Client: What are we starting from, and how does it sit?

Consultant: The target is a single-stranded DNA-binding protein from a Chloroflexota bacterium: MAYYVKTIFIGYLGKDAELSVTSSDNEFVKFSVAVNDRNGKTTWYNCMMRQSKYAKSVMPYLVKGKQVLVEGSLSASAYVDKSGEPRVSLTVWVDSVTLLGASHTRDIETDAIEFDEDNNYEYPF

The starting design is a 66-residue minibinder: SLRERLLELAATIDDFDEVFEAALNAVDEYAEQQTGDEDEVGDLLFDLMPEFYDEMLQEFYRAQAQ

Folding the sequences together gives this model.
Amino acid sequence: MAYYVKTIFIGYLGKDAELSVTSSDNEFVKFSVAVNDRNGKTTWYNCMMRQSKYAKSVMPYLVKGKQVLVEGSLSASAYVDKSGEPRVSLTVWVDSVTLLGASHTRDIETDAIEFDEDNNYEYPF
Amino acid sequence: SLRERLLELAATIDDFDEVFEAALNAVDEYAEQQTGDEDEVGDLLFDLMPEFYDEMLQEFYRAQAQ
Repeated sequence: MAYYVKTIFIGYLGKDAELSVTSSDNEFVKFSVAVNDRNGKTTWYNCMMRQSKYAKSVMPYLVKGKQVLVEGSLSASAYVDKSGEPRVSLTVWVDSVTLLGASHTRDIETDAIEFDEDNNYEYPF
Repeated sequence: SLRERLLELAATIDDFDEVFEAALNAVDEYAEQQTGDEDEVGDLLFDLMPEFYDEMLQEFYRAQAQ
């Protein structure tokens, strides 16, 4: 029996994407995406992307505040943190990432990512 | 076994980012042992990492709670 599950969302990077490289030069791109719903609640997705020719081309643009559309496979892992609180880790194994408009990130006093779009638009697809 | 090695890393290293990096290298070594084809090594690495990631995360936090 065939199964299909796909998770799709639009959000903003919380920080610049990071590259992990193995001793055999296999590469994984990691980035976190914040999605704000209409009630102001923020959901964080930990995105893991296999390095590819495409991933290399988009990685320079995967910077703090960049708006992206992500498609991939979601996994959720429940755990208990060091303080005894139940937590959920949301991880997306990325099939594709699409760069959306030029992000406008306003510096603010909080550690939270402030998501404002500006009109300096770049769209590579 | 590869799984036992990965869970040991998760239980003994106190920073999950370090666990992840060590796991990448361990799975890469395993993949190299399974095939001599460079393209197949990369494919196998990226097929296996999702299989172990959640279990490693759970083991990491289990070990930290002790």

Every structure and outcome here is a computational prediction, with nothing measured experimentally.

The binder lays helices 2 and 3 across the target's strands. From helix 2, F20 and L24 cover the target's K30, M48 and F28, while E21, N25, D28 and E32 hydrogen-bond along its S20 to N26 stretch. From helix 3, F46, M49, P50 and Y53 meet a patch including the target's F28, M48 and W93, and L57 and Y61 lie against its Y79. Each step is compared with the incumbent, the best design so far.

Client: What does the replacement E21D do?

Consultant: It comes out level in the prediction, so the incumbent stays. The shorter acid on helix 2 keeps the hydrogen bond to the target's S20 and the salt bridge to its K30, giving up only packing against that serine.

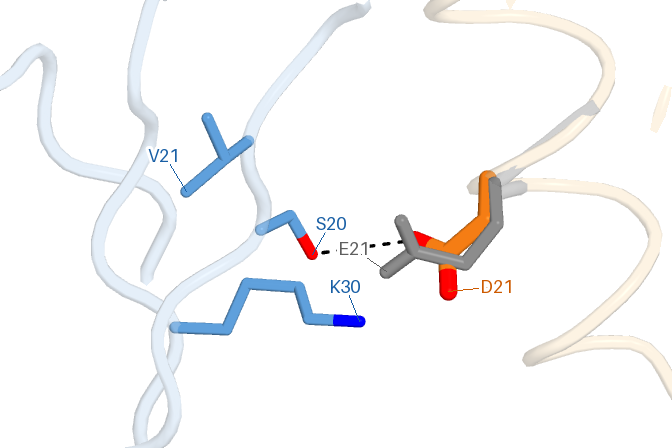
E21D near the target's S20 and K30, with the old side chain gray, the new one orange and target residues blue. Each close-up shows one of several predicted models, with close polar atoms joined by dashes; a bond that most other predictions lack is treated as absent in the text.

Client: And G42E, in helix 3?

Consultant: Another predicted tie, and it is not kept. Glycine only grazes the target's N26 and R50. Glutamate packs against that arginine and forms a salt bridge, yet brings no clear benefit.

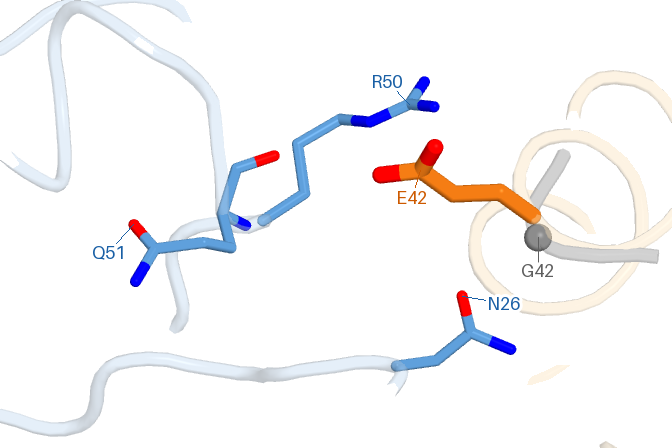
G42E beside the target's N26 and R50.

Client: What about D43E with Y61E?

Consultant: The pair comes out far behind in the prediction, with no reliable binding position. Originally, D43 pairs with the target's R50, and Y61 rests on its Y79 and D81. A glutamate near that aspartate might be repelled, but neither replacement is tested alone.

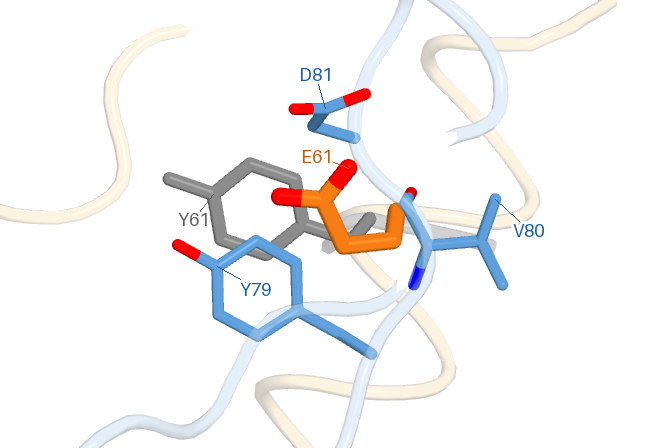
Y61E with the target's Y79, V80 and D81.

Client: How do F46Q and Y53A fare together?

Consultant: They fall far behind, and the modelled placement becomes uncertain. F46 covers the target's E27, F28 and R50, and Y53 its M48, T91 and W93. Removing both rings probably strips away much of the buried surface.

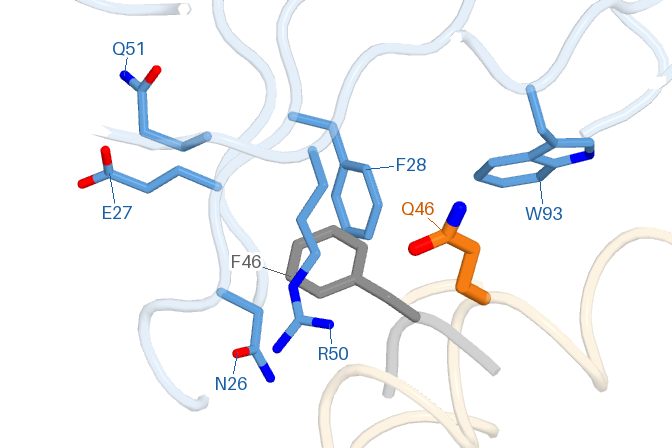
F46Q among the target's E27, F28, R50 and W93.

Client: What happens with E32R and G42S?

Consultant: This step comes out ahead in the prediction and becomes the incumbent. S42 hydrogen-bonds to the target's N26 and R50, which glycine hardly reaches. On helix 2, R32 gives up glutamate's hydrogen bond to the target's S24, and D28 loses its bond to that residue's backbone. The serine's bonds could explain the gain, but the credit belongs to the pair.

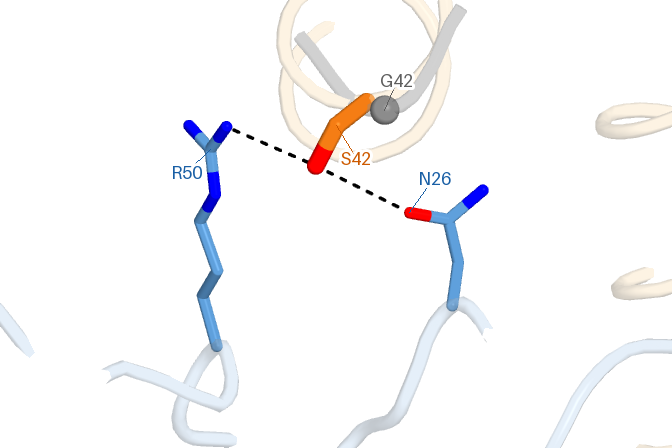
G42S next to the target's N26 and R50.

Client: Suppose we add F16Y, Q58H and F60H?

Consultant: The prediction puts them behind the incumbent. Y16 finds new packing on the target's Y79, but H58 loses glutamine's hydrogen bonds to the target's S77 and A78 backbone. Position 60 makes no lasting contact either way. The lost bonds are one possible cause.

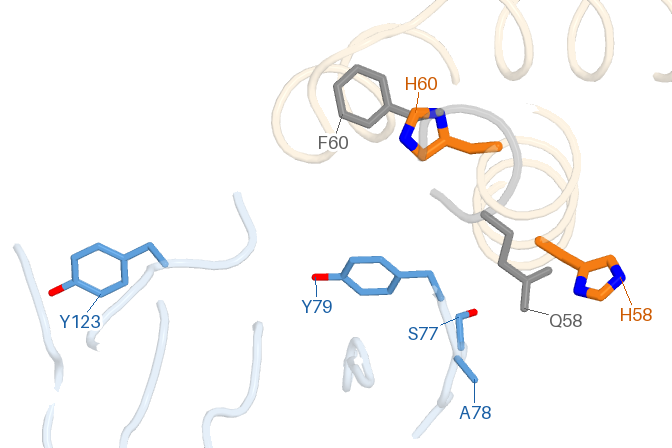
Q58H and F60H with the target's S77, A78 and Y79.

Client: And Y53S by itself?

Consultant: It comes out far behind, without a dependable predicted pose. Serine keeps a hydroxyl but is too small to span the target's M48, T91 and W93, suggesting that the ring anchors the interface.

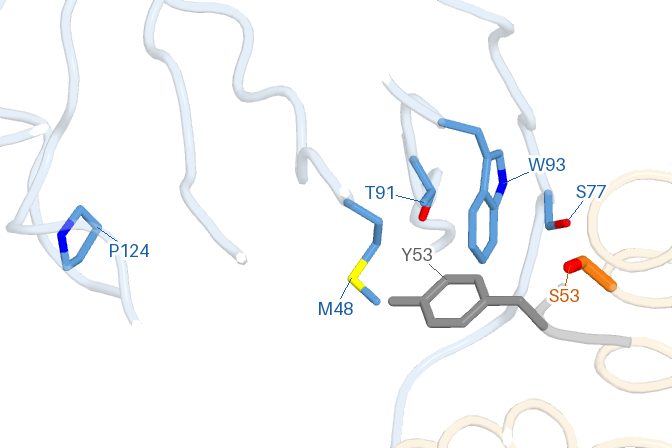
Y53S facing the target's M48, T91 and W93.

Client: What of F60A with Y61N?

Consultant: That combination lands behind in the prediction. N61 still meets the target's Y79 but no longer its D81, while position 60 stays clear of the target. Elsewhere, contacts shift, and the binder's D54 loses its hold on the target's S75 and S77. Removing two rings may alter how helix 3 sits.

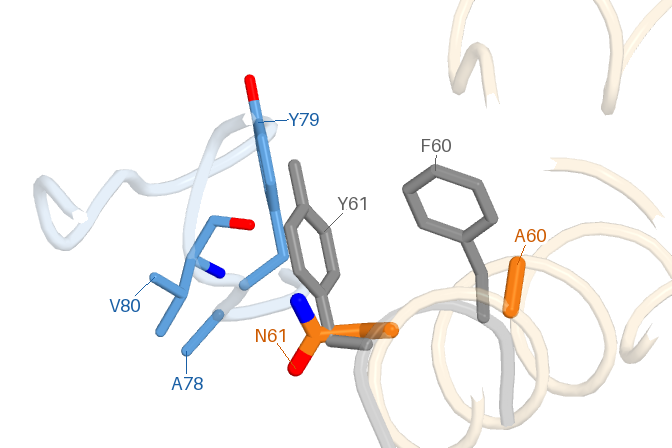
Y61N and F60A near the target's A78, Y79 and V80, with the old binder overlaid on the new pose.

Client: How does Y53F compare?

Consultant: It comes out behind. Phenylalanine keeps tyrosine's modelled packing partners and adds the target's F125, though the binder's Q58 loses its bond to the target's A78 backbone. The hydroxyl seems to matter, but the contacts don't show why.

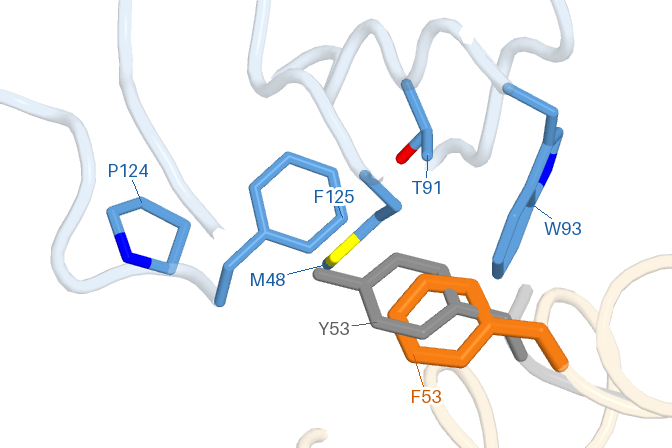
Y53F among the target's M48, T91, W93 and F125.

Client: What about E21D, L57E and A65L together?

Consultant: They come out ahead in the prediction, and all three join the incumbent. D21 keeps the hydrogen bond to the target's S20. E57 trades packing on the target's Y79 for a hydrogen bond to its S89. In the binder's terminal loop, L65 reaches the target's V80 and K82, where alanine makes no stable contact. Since E21D alone ties on the starting design, the other two are likelier contributors.

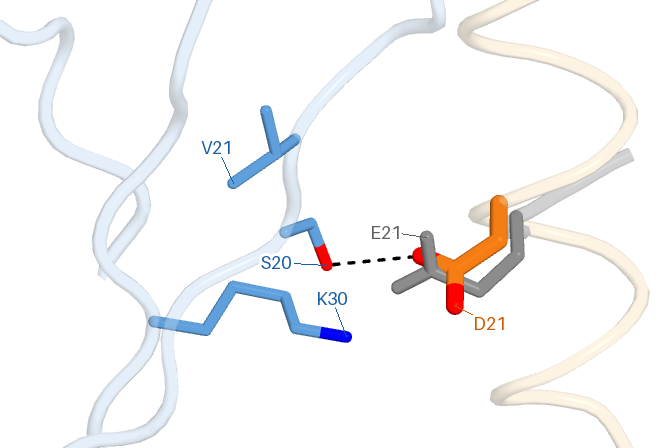
E21D beside the target's S20, V21 and K30.

Client: And D54N, in helix 3?

Consultant: Behind, in the prediction. Asparagine, like aspartate, hydrogen-bonds to the target's S75 and packs against its S77. The contacts offer no explanation, though a charged carboxylate may accept that bond more strongly than a neutral amide.

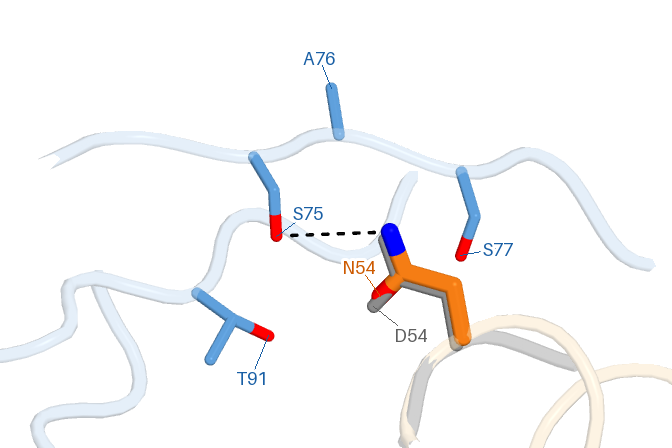
D54N with the target's S75 and S77.

Client: How about M49G with Y61S?

Consultant: The design drops far behind, and no trustworthy pose is predicted. In the incumbent, M49 lies against the target's F28 and W93, and Y61 against its Y79. Both replacements remove bulk, and glycine can also loosen a helix, so either could be responsible.

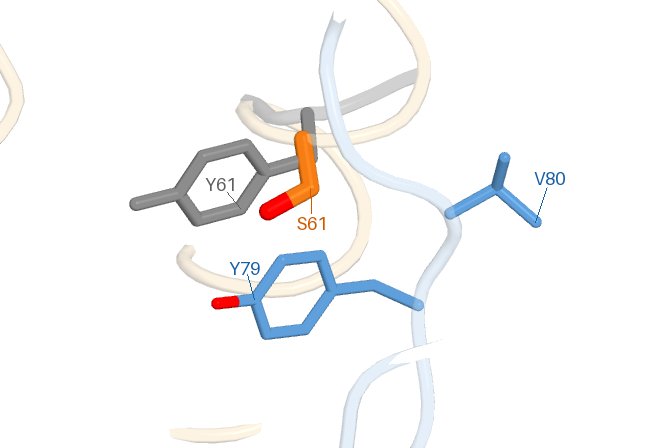
Y61S near the target's Y79 and V80, with the variant overlaid on the earlier design's pose.

Client: What do P50I and Q58S do?

Consultant: They come out about even, and neither is retained. Isoleucine packs on the target's W93 as proline does, and the binder's F46 now reaches it too. S58 loses the hydrogen bond to the target's A78 backbone. That bond may be dispensable, or the effects may cancel.

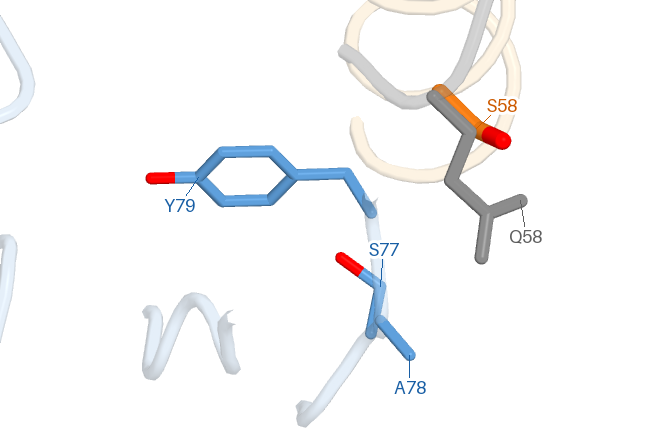
Q58S alongside the target's S77, A78 and Y79.

Client: And D28Q, D54H and Q58M?

Consultant: The prediction leaves this trio far behind. Q28 hydrogen-bonds to the target's T22 and S24 but loses its N26. H54 keeps the bond to the target's S75 and packs more widely, while M58 loses the bond to its A78. Plenty of contact survives, so removing two negative charges may be the cost.

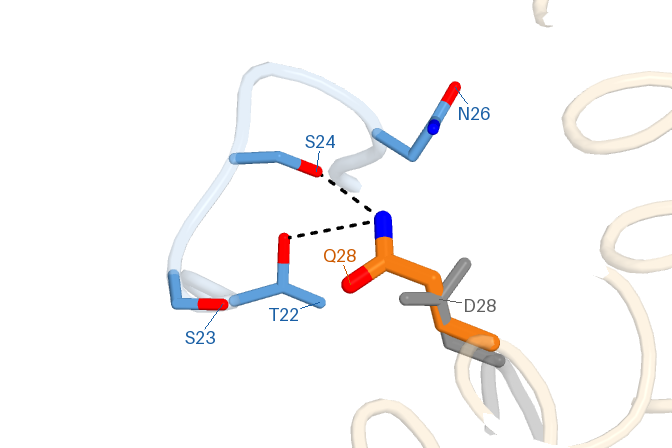
D28Q beside the target's T22, S24 and N26.

Client: What happens with D54P and E57Q?

Consultant: They come out behind. Q57 preserves the modelled hydrogen bond to the target's S89, but P54 loses the one to its S75 and only brushes its S77. Proline can also distort a helix, and again two acids disappear together.

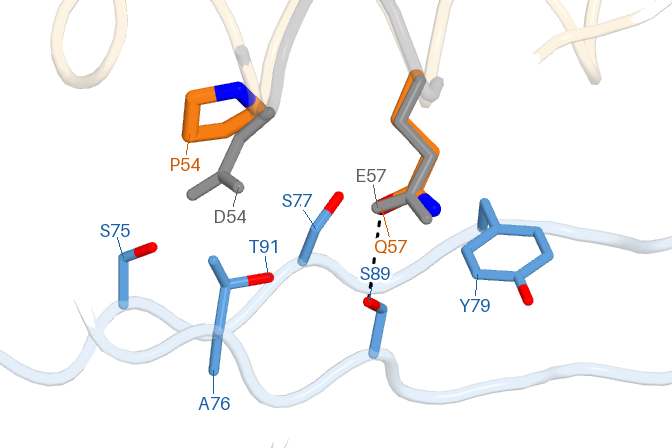
E57Q and D54P with the target's S75, S77 and S89.

Client: How does F20H fare?

Consultant: Far behind in the prediction, with no convincing placement on the target. Phenylalanine nestles among the target's S20, F28, K30 and M48. Histidine is smaller and more polar, and probably suits this largely greasy surface poorly.

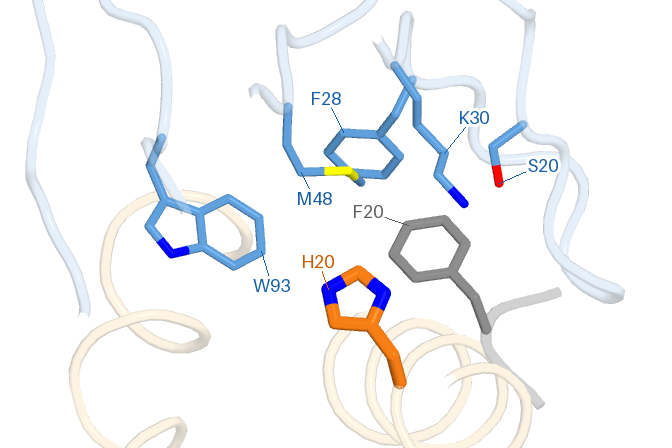
F20H amid the target's S20, F28, K30 and M48.

Client: And P50R?

Consultant: It comes out far ahead in the prediction and becomes the incumbent. The binder's new arginine keeps the packing on the target's W93 and adds a hydrogen bond to its S73. The binder's F46 gains contact with the target's M49 and W93, although S42 loses its bond to the target's own R50. Isoleucine here, alongside Q58S, only ties, so arginine's reach and charge probably matter beyond simply removing proline.

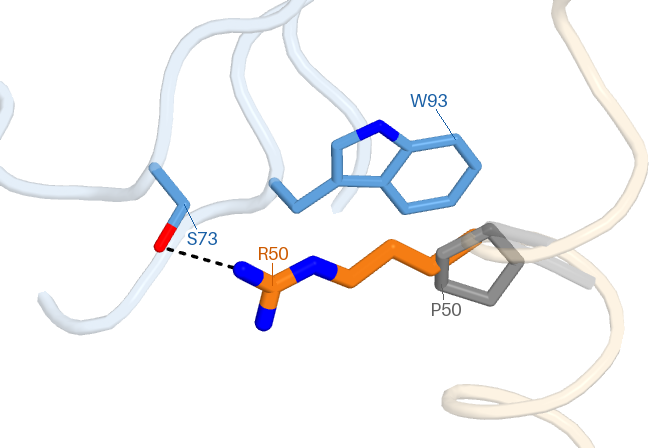
P50R with the target's S73 and W93.

Client: What about N25H, on helix 2?

Consultant: The prediction places it behind. Histidine still packs on the target's T22 but loses asparagine's hydrogen bond to its S23 backbone, which plausibly helps secure that loop.

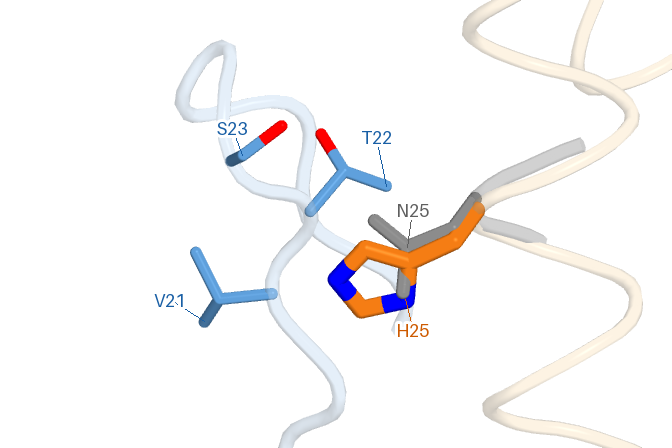
N25H next to the target's T22 and S23.

Client: And V41I, in helix 3?

Consultant: It comes out level, leaving the incumbent unchanged. Both side chains merely skim the target's N26, so the extra carbon seems to have little to do.

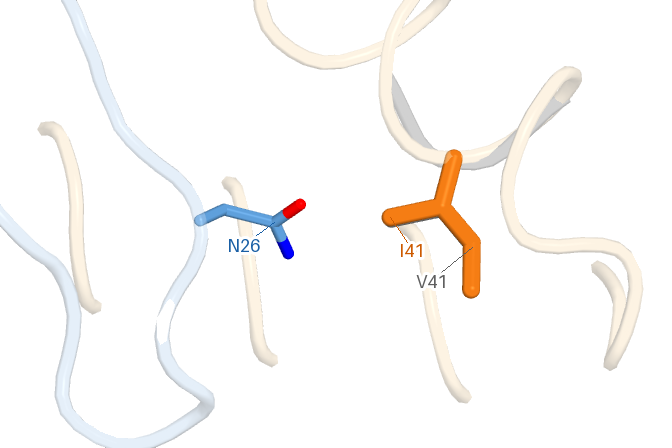
V41I near the target's N26.

Client: Which design is best overall?

Consultant: The one carrying E21D, E32R, G42S, P50R, L57E and A65L, which has a confidently predicted interface and comes out far ahead of the start: SLRERLLELAATIDDFDEVFDAALNAVDEYARQQTGDEDEVSDLLFDLMREFYDEMEQEFYRAQLQ

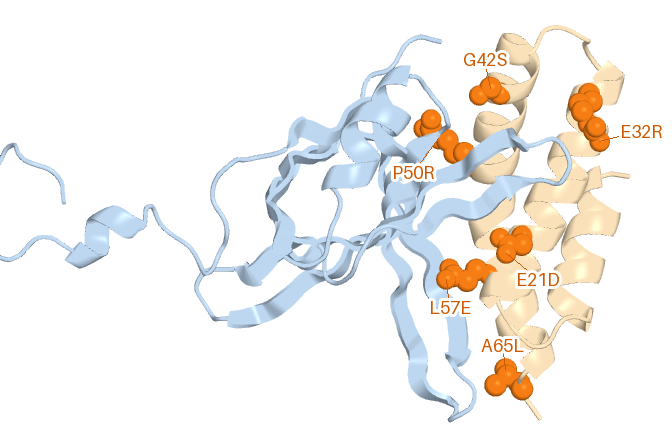
The final complex, with the target pale blue, the binder pale orange and side chains changed from the start as orange spheres.

Client: So what does this target want from a binder?

Consultant: The predictions favor an aromatic center against the target's F28, M48 and W93. On the binder, that means phenylalanine at 20 and tyrosine at 53, supported by L24, F46 and M49. Arginine at 50, spanning the target's W93 and S73, gives the largest predicted gain.

Around that center, they favor aspartate at 54 for the target's S75 and asparagine at 25 for its S23 backbone. Less certainly, because the evidence comes from combined replacements, they favor D28 by the target's N26, E57 by its S89, Y61 on its Y79 and L65 on its V80, plus the R32 and S42 pair.

They argue against shrinking the central rings, making position 20 polar, or dropping the hydroxyl at 53 or the charge at 54. Positions 21 and 41 tolerate conservative swaps, and an added salt bridge or extra packing does not by itself improve predicted binding.